The target is a type 11 methyltransferase from Streptomyces, or possibly one domain of it. The site is a mostly helical surface that mixes hydrophobic and charged side chains, with strands and loops along one side. The binder is a 63-residue minibinder. All the complexes here are computed models, so both the contacts and the binding outcomes are predictions rather than measurements.

Target sequence: MTPTPTATLVARDWAEIQERMLVPLYEAVYDRLEVGPGNRLLGLDCGAGLALLLAAGRGALATGVEPDPARRALARERLLEVMAAPPAPRVPYDVLLAFSPRPAELALALPAVRRGGAVVLADWGPAERCTVPQVLGGGPVARDLDAAVEAAGLVPDGSGRVFCPFGYADVDSAVRGLLSTGLYRCADPALAEKELAEALHPYERGDGAVWLPNIFRYVIARMA

Starting binder: MSEERREELLLKLELLIGEFPEDANKEFPYYLFKKVFESYIKHNPNVTLEEFEEIMRLVFFIR

Here is the predicted structure of the unmutated complex.
């Protein structure tokens, strides 16, 4: 499957600008779970694979699922094992990352997780503690992660909050990064760029940098 | 890891941050790079300068 030129540019913006903004979240989760040697980790919607690289850097064996072929290609440039759909492995995973989980995707992946394995769900924290959804005009509403755990038949095993600011060198980089998330929906690309630039203006510092504080939430659950 | 080795790796990290094409603000890249650096060296105390540079370039997509 060959991505379109526009999809390739958007995926590059994700990988080069936006994906790294989630580092504090990935590191906090990995610290909490003590991810390291002997762990087999599956990452859903892994993007260009940064979460997998960080896990691999701790000694874990990390595999990803990324339906978008442009993002998947970039993950493979990082030498990562990434597939379009959840695998049926011979040896089950002991950690599943399901950030911004969609119920159907989560359900398809759970059979690959061992009994007692960790399933991590993450999403935006409270709207009043997150700048990005406000810039996006109310943006995505944080999912009820506790309800998602219950609906999936998982056993709750803790939660946490992580300060995860998005910082950009300038407004142009912020617009490109935010558009790469796919969270801003507008049929006219030039209008979307203009609207985002205007919404970002109050967050522009005197040196031109853009700083958007956010709180993320995660829940750790266990396979029954 | 010795303190001398740690400083050597940190200097390499700072040089990598300098390769960012936009010089307007390096505070936030340093913030993120430092979090990854601390985690990585904790888990890879014997990493060489060459290996460290290679992985950081993959992590932050620095060409």
């Amino acid at each position: 499957m060959t991505p379109t030129p526009t999809a390739t540019l958007v995926a590059r913006d994700w990988a080069e600008i936006q994906e790294r903004m989630l580092v504090p979240l990935y590191e906090a989760v990995y610290d909490r779970l003590e991810v390291g040697p002997g762990n087999r980790l599956l990452g859903l919607d892994c993007g260009a694979g940064l979460a997998l690289l960080l896990a691999a850097g701790r000694g874990a064996l990390a595999t990803g699922v990324e339906p978008d072929p442009a993002r998947r290609a970039l993950a493979r440039e990082r030498l990562l094992e990434v597939m379009a759909a959840p695998p049926a492995p011979r040896v089950p995973y002991d950690v599943l990352l399901a950030f911004s989980p969609r119920p159907a995707e989560l359900a398809l992946a759970l059979p690959a997780v061992r009994r007692g394995g960790a399933v991590v769900l993450a999403d935006w924290g409270p709207a009043e503690r997150c700048t990005v959804p406000q810039v996006l005009g109310g943006g995505p509403v944080a999912r009820d992660l506790d309800a998602a755990v219950e609906a999936a038949g998982l056993v709750p095993d803790g939660s946490g909050r992580v300060f995860c600011p998005f910082g950009y060198a300038d407004v142009d980089s912020a617009v490109r990064g935010l558009l790469s998330t796919g969270l801003y929906r507008c049929a006219d690309p030039a209008l979307a760029e203009k609207e985002l630039a205007e919404a970002l203006h109050p967050y522009e510092r005197g040196d031109g940098a853009v700083w958007l504080p956010n709180i993320f939430r995660y829940v750790i659950a266990r396979m029954a | 890891m010795s303190e001398e080795r740690r400083e050597e790796l940190l200097l390499k990290l700072e040089l990598l941050i300098g390769e960012f094409p936009e010089d307007a603000n390096k505070e936030f890249p340093y913030y993120l790079f430092k979090k990854v650096f601390e985690s990585y060296i904790k888990h890879n105390p014997n990493v060489t300068l060459e290996e460290f540079e290679e992985i950081m370039r993959l992590v932050f997509f620095i060409r």

At the start, the binder's helix 2 runs across the site, from F28 against the target's W211 to Y40 and H43 against the target's G57 and R58. Helix 3 sets I55 and V59 on the target's L53. Each mutant is built on the running best and compared with it, and mutations carry forward only where I say so.

Introduced into this binder, N25Q plus F60Y is a predicted setback for binding. In a binder loop, N25 hydrogen-bonds to the target's D207 and rests on its A209, whereas the longer glutamine finds no steady partner. Position 60 in helix 3 only grazes the target's R20 either way. The salt bridge from binder E27 to target R205 also goes. Lost polar contacts may be the cost, but neither mutation is tested alone.

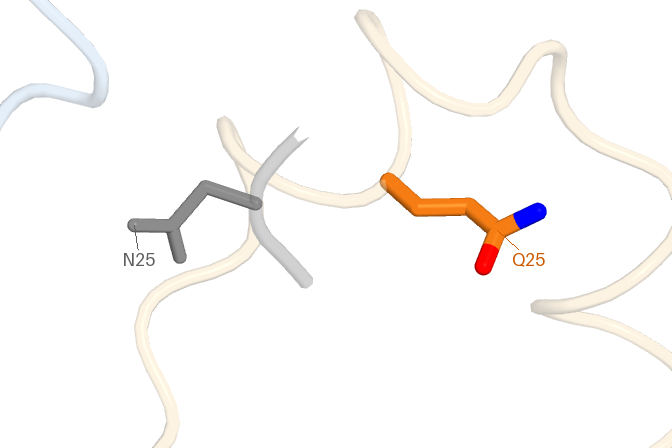
N25Q with the old binder laid onto the new pose, old side chain gray and new orange; target residues, blue in close-ups, are too distant to appear here. In every panel, a dashed line is a polar contact in that particular model; some don't hold up in repeat predictions, and the text doesn't count them.

I'd call Y40E a heavy loser for predicted binding. The helix 2 tyrosine lies against the target's G57, which glutamate hardly reaches, and the hydrogen bonds from binder N25 and S39 to target D207 and R58 disappear. Glycine leaves the helix backbone exposed, and a broad ring probably covers that surface better than a charged group that prefers water.

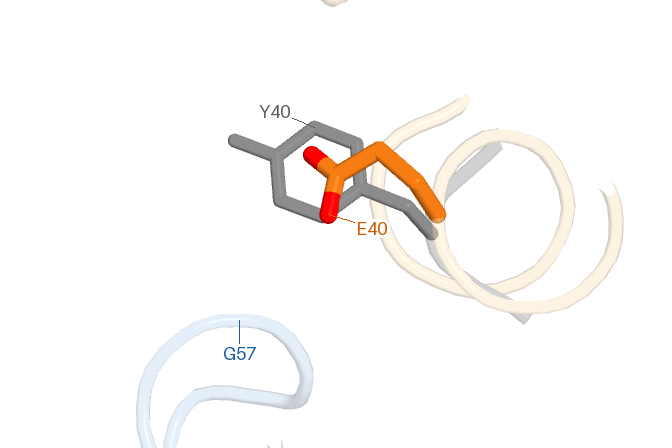
Y40E beside the target's G57.

What L15F does to modelled binding is leave it about as is. Neither side chain at this helix 1 position keeps contact with the target, so the added ring presumably has nothing to grip.

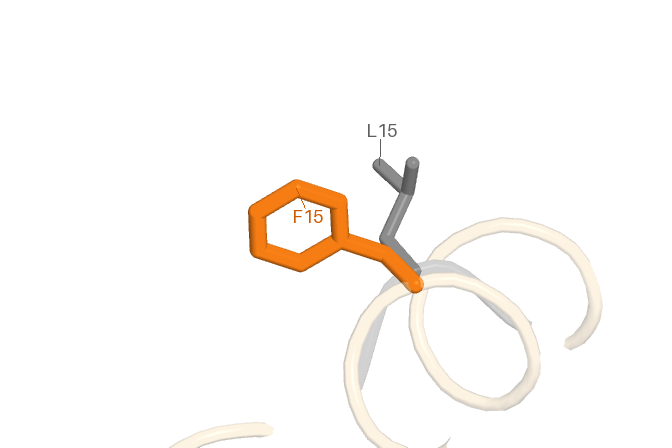
L15F, with no target residue near enough to draw.

With Y40N, the modelled complex seems much more loosely bound. Asparagine, like glutamate, only skims the target's G57. Since it is uncharged, the likely problem in both mutants is the missing ring.

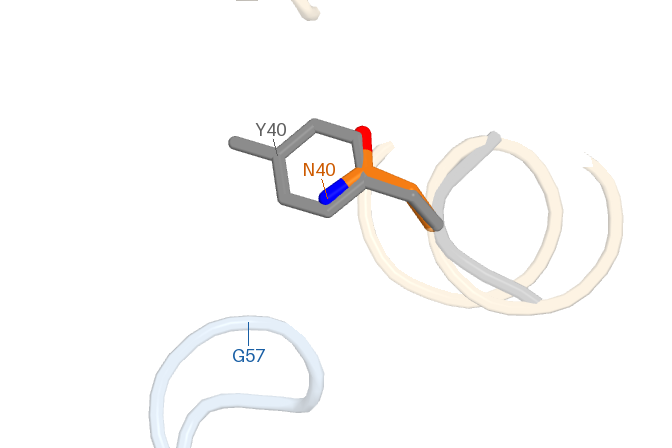
Y40N beside the target's G57.

In this model, H43L appears to leave the binder far worse at binding the target. The helix 2 histidine sits against the target's R58, and the mutant cannot be placed reliably, so there are no new contacts to read. A flat, polar ring may suit arginine better than leucine does, though that is a guess.

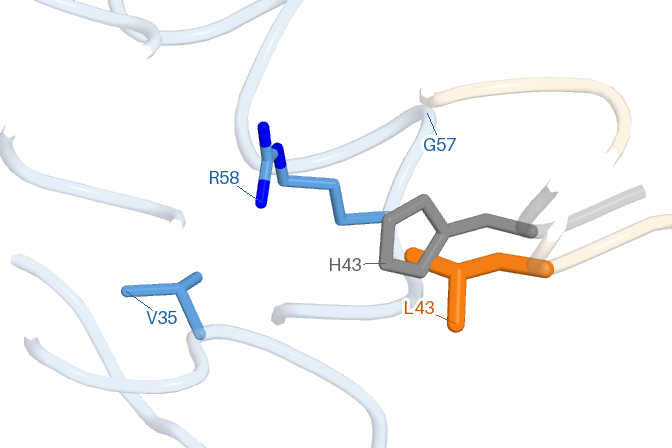
H43L with the target's V35, G57 and R58.

Against the running best, I55F is predicted to give a better binder. Isoleucine in helix 3 touches the target's L53, while phenylalanine keeps that contact and extends to G57. The ring plausibly covers more of the shallow patch that binder Y40 also uses. I55F is carried forward.

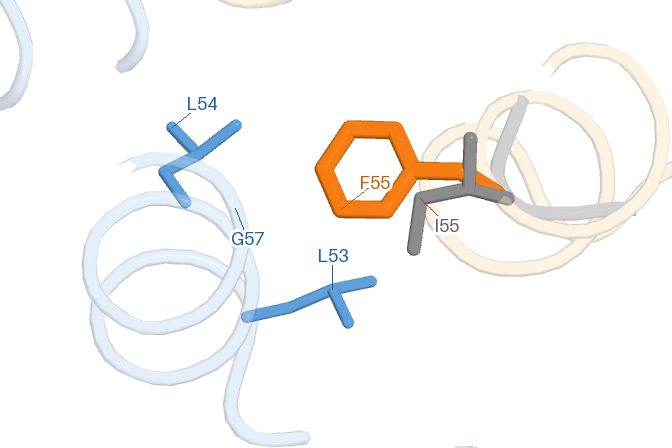
I55F with the target's L53, L54 and G57.

Introduced into this new running best, F28G is a roughly neutral change for predicted binding. The helix 2 phenylalanine nestles among the target's M21, P165, F166, G167 and W211, and glycine makes only glancing contacts in that area. However, binder K26 now meets the target's A169 and D207 backbone, and binder P29 meets its Y168, which may offset the loss.

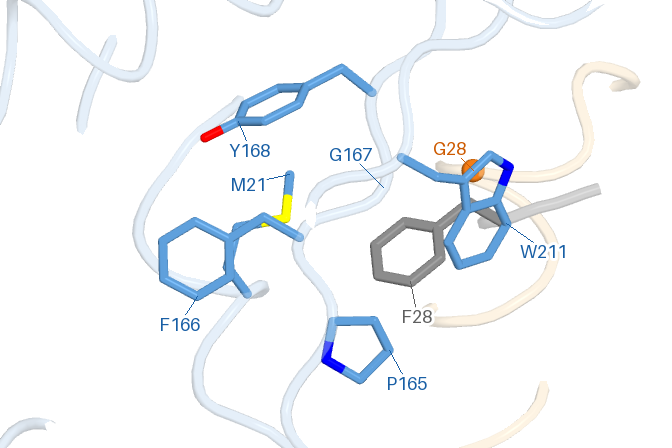
F28G with the target's M21, P165, F166, G167, Y168 and W211.

I'd call D23I neutral for predicted binding. This loop aspartate has no steady target partner, and isoleucine merely brushes the target's R20. Contacts elsewhere come and go with no apparent net benefit.

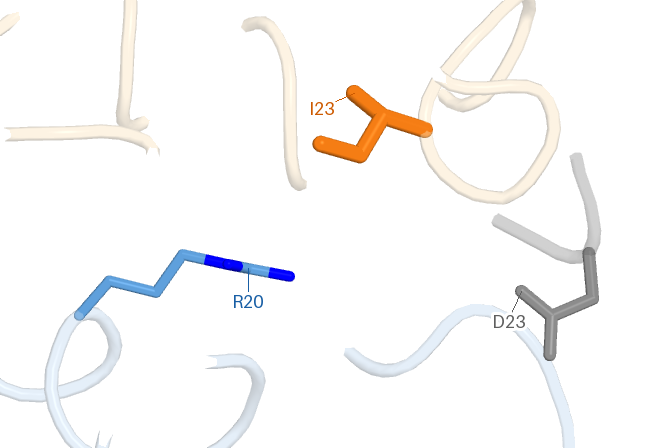
D23I near the target's R20, with the old binder laid onto the new pose.

What F28S with V59D does to computed binding is weaken it severely. No trustworthy arrangement of the complex emerges, so only the old contacts can guide us. V59 in helix 3 sits on the target's L50 and L53, where burying a charge should be costly. Since the binder tolerates losing its F28 ring to glycine, I suspect V59D, although this pair cannot prove it.

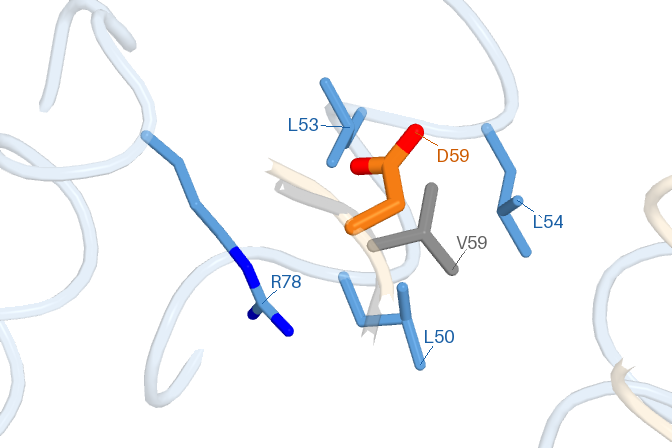
V59D laid onto the earlier design's pose, with the target's L50, L53, L54 and R78.

With D23F, the predicted complex seems about as tightly bound. Unlike aspartate, the ring settles against the target's R20. Binder K26 gains a hydrogen bond to the target's A169 backbone, while binder N25 leaves its A209. An added contact need not improve the prediction.

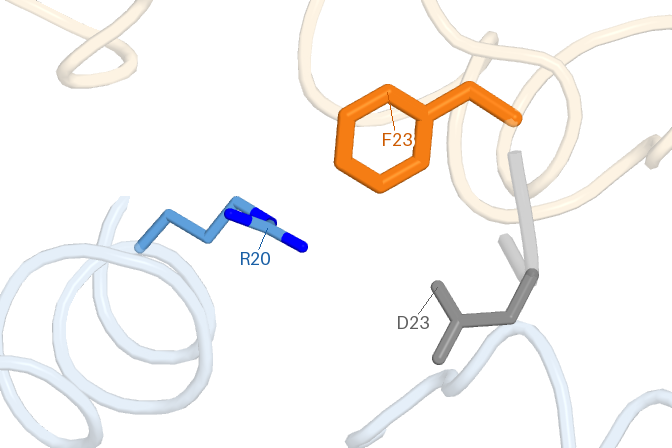
D23F near the target's R20, with the old binder laid onto the new pose.

In this model, F61Y appears to leave the binder no better or worse at binding. In the binder's tail loop, both rings contact the target's A15, E16 and R78. Tyrosine exchanges packing against the target's L74 for a hydrogen bond to its backbone, apparently an even trade.

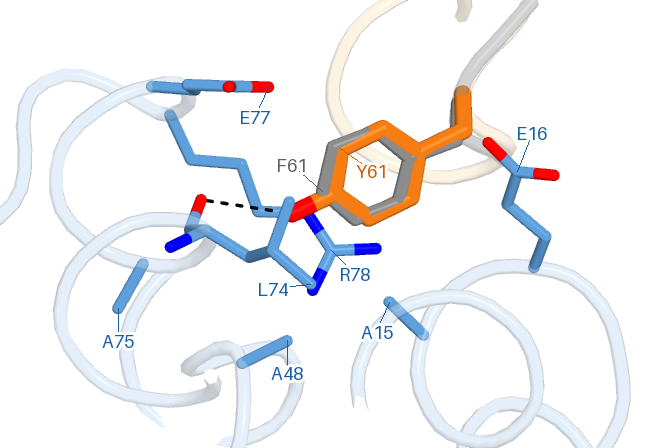
F61Y among target residues including A15, E16, L74 and R78.

Against the running best, Y31I is predicted to leave binding essentially unchanged. The helix 2 tyrosine touches the target's P165, and isoleucine has no lasting contact. Binder F28 also swaps the target's M21, P165 and F166 for Y168 and A209, suggesting that this end of the site accepts several arrangements.

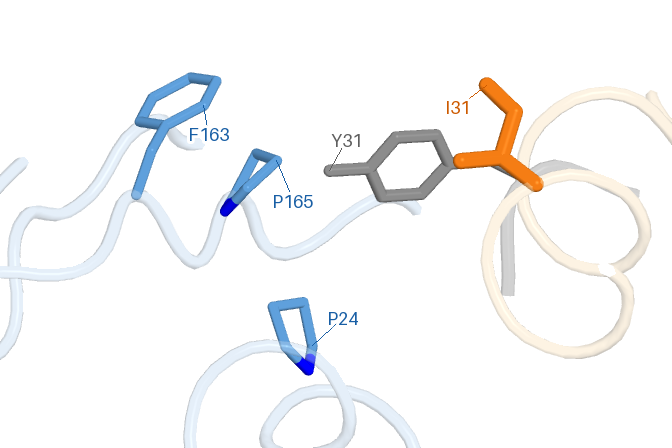
Y31I with the target's P24, F163 and P165.

Introduced together, V36K and V59L are a large setback for predicted binding. Lysine in helix 2 keeps valine's contacts with the target's V23 and L54, while leucine keeps those of binder V59 and also reaches L54. Those contacts alone don't explain the drop. A charge against hydrophobic residues, crowding by leucine, or both could be responsible.

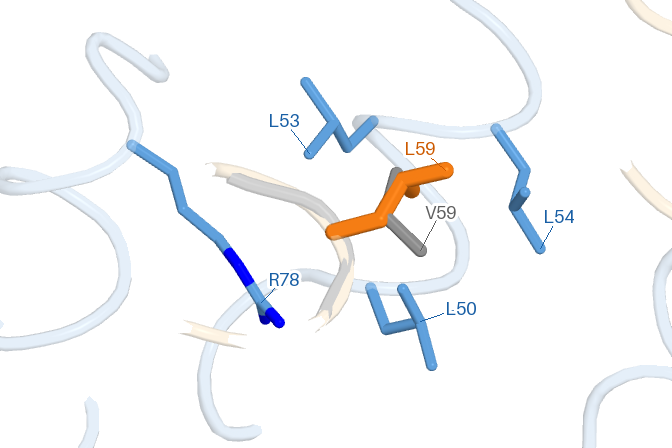
V59L with the target's L50, L53, L54 and R78.

I'd call P29A a winner for predicted binding. Neither residue holds a target contact from this spot early in helix 2, so the effect looks indirect. Binder D23 gains a salt bridge to the target's R176, the binder's F60 backbone hydrogen-bonds to target R20, and binder F61 trades target E16 for E77. Removing proline's backbone constraint may let the binder seat differently. P29A joins I55F in the running best.

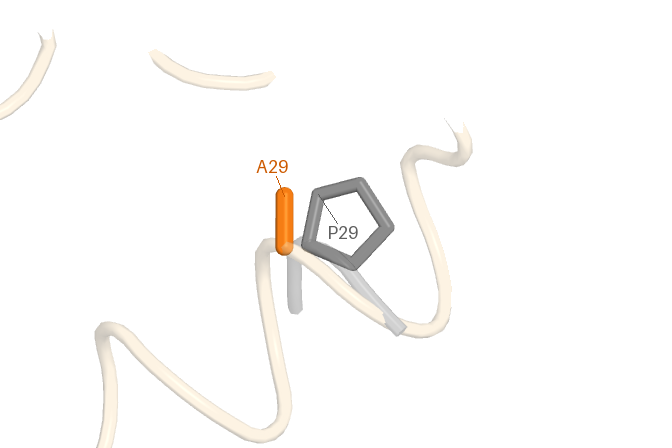
P29A, with no target residue near enough to draw.

What F20I plus D23G does to expected binding is leave it much as is. Loop position 20 only grazes the target's R20 before and after. Glycine gives up aspartate's links to the target's S173 and R176 but forms a backbone-to-backbone hydrogen bond with its A169. The salt bridge therefore looks replaceable.

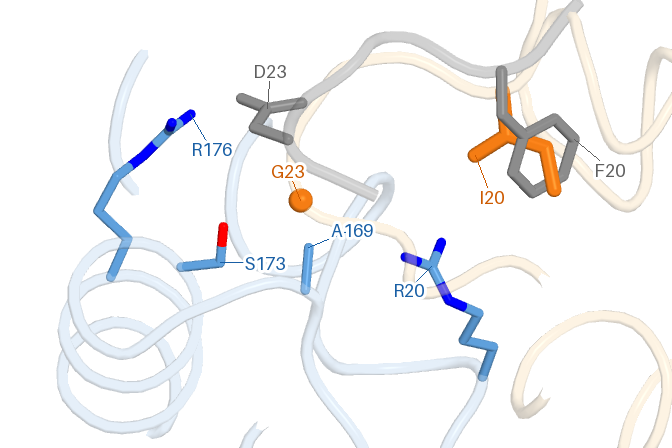
D23G and F20I with the target's R20, A169, S173 and R176.

With F28V and V59I, the modelled complex seems more loosely bound. Of the ring's target partners, valine retains only G167 and W211, while isoleucine adds the target's L54 to position 59's contacts. Given the neutral F28G result, crowding at 59 is plausible. Still, valine is not glycine and the running best has changed since then, so either mutation could contribute.

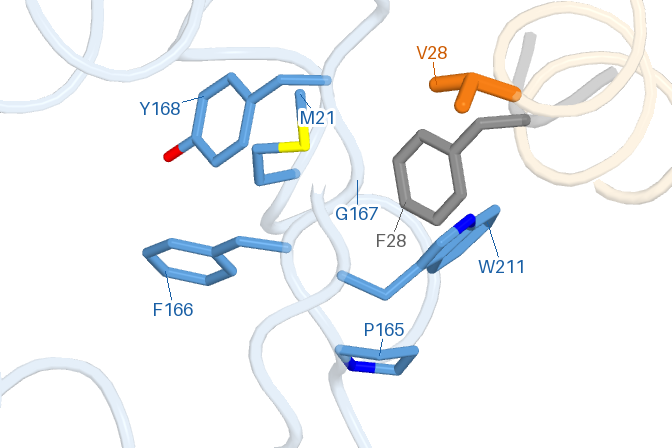
F28V with the target's M21, P165, F166, G167, Y168 and W211.

In this model, D23T with F61V appears to leave binding neither better nor worse. Threonine loses the salt bridge but touches the target's I17 and S173 and makes a backbone hydrogen bond to its A169. Valine keeps the target's A15 and picks up E16, while losing L74, E77 and R78. Both positions may be tolerant, or the effects may cancel.

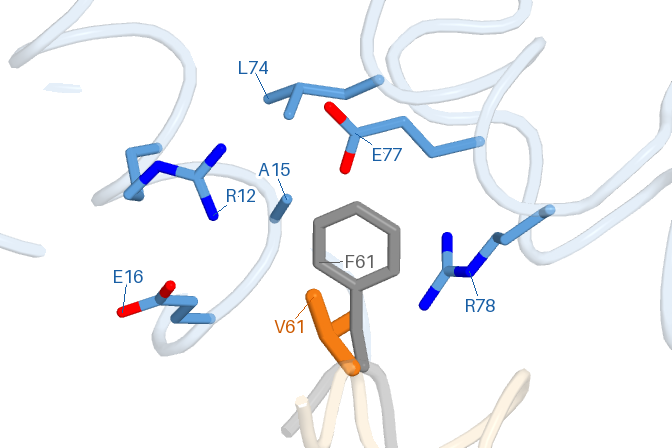
F61V with the target's R12, A15, E16, L74, E77 and R78.

Against the running best, F20L plus F60M is predicted to make a better binder. Leucine brushes the target's R20 as phenylalanine does, and methionine keeps the backbone hydrogen bond to that arginine. Binder F61 regains the target's E16, but the contacts explain little, and neither mutation can take the credit alone. Both are carried forward.

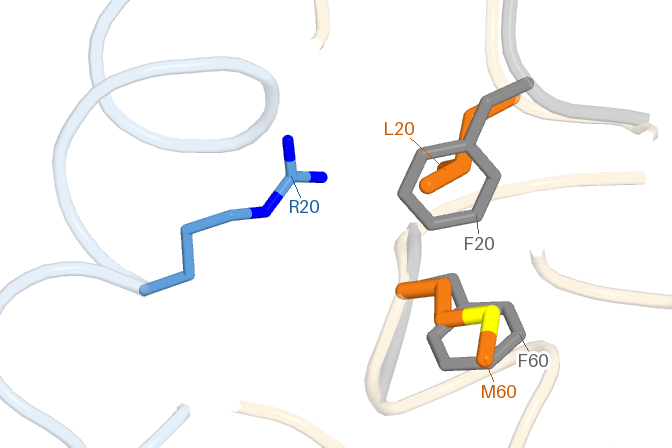
F60M and F20L beside the target's R20.

The best design overall carries F20L, P29A, I55F and F60M. It is predicted to bind far better than the start, with a confidently modelled interface.

Final binder: MSEERREELLLKLELLIGELPEDANKEFAYYLFKKVFESYIKHNPNVTLEEFEEFMRLVMFIR

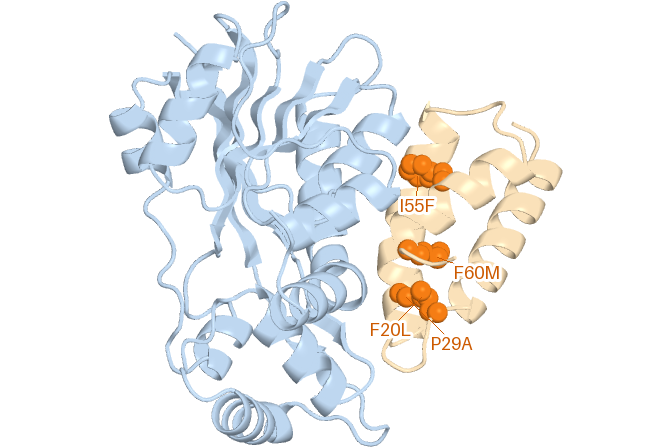
The whole final complex, with the target pale blue, the binder pale orange and the side chains that differ from the start as orange spheres.

For this target, the predictions favor rings around its L53, G57 and R58: tyrosine at binder position 40, histidine at 43 and phenylalanine at 55. They also favor keeping compact valines at binder positions 36 and 59, against the hydrophobic surface formed by the target's V23, L50, L53 and L54, although that evidence comes from paired mutations. Alanine is preferred to proline at binder position 29, and leucine at 20 with methionine at 60 is preferred to phenylalanine at both.

Binder positions 15, 23, 31 and 61 look more forgiving, and even the well-packed F28 can become glycine with little predicted change. The things to avoid are replacing the ring at 40 with a smaller polar or acidic side chain, putting leucine at 43, combining N25Q with F60Y and, more tentatively, adding charge at 36 or 59 or extra bulk at 59.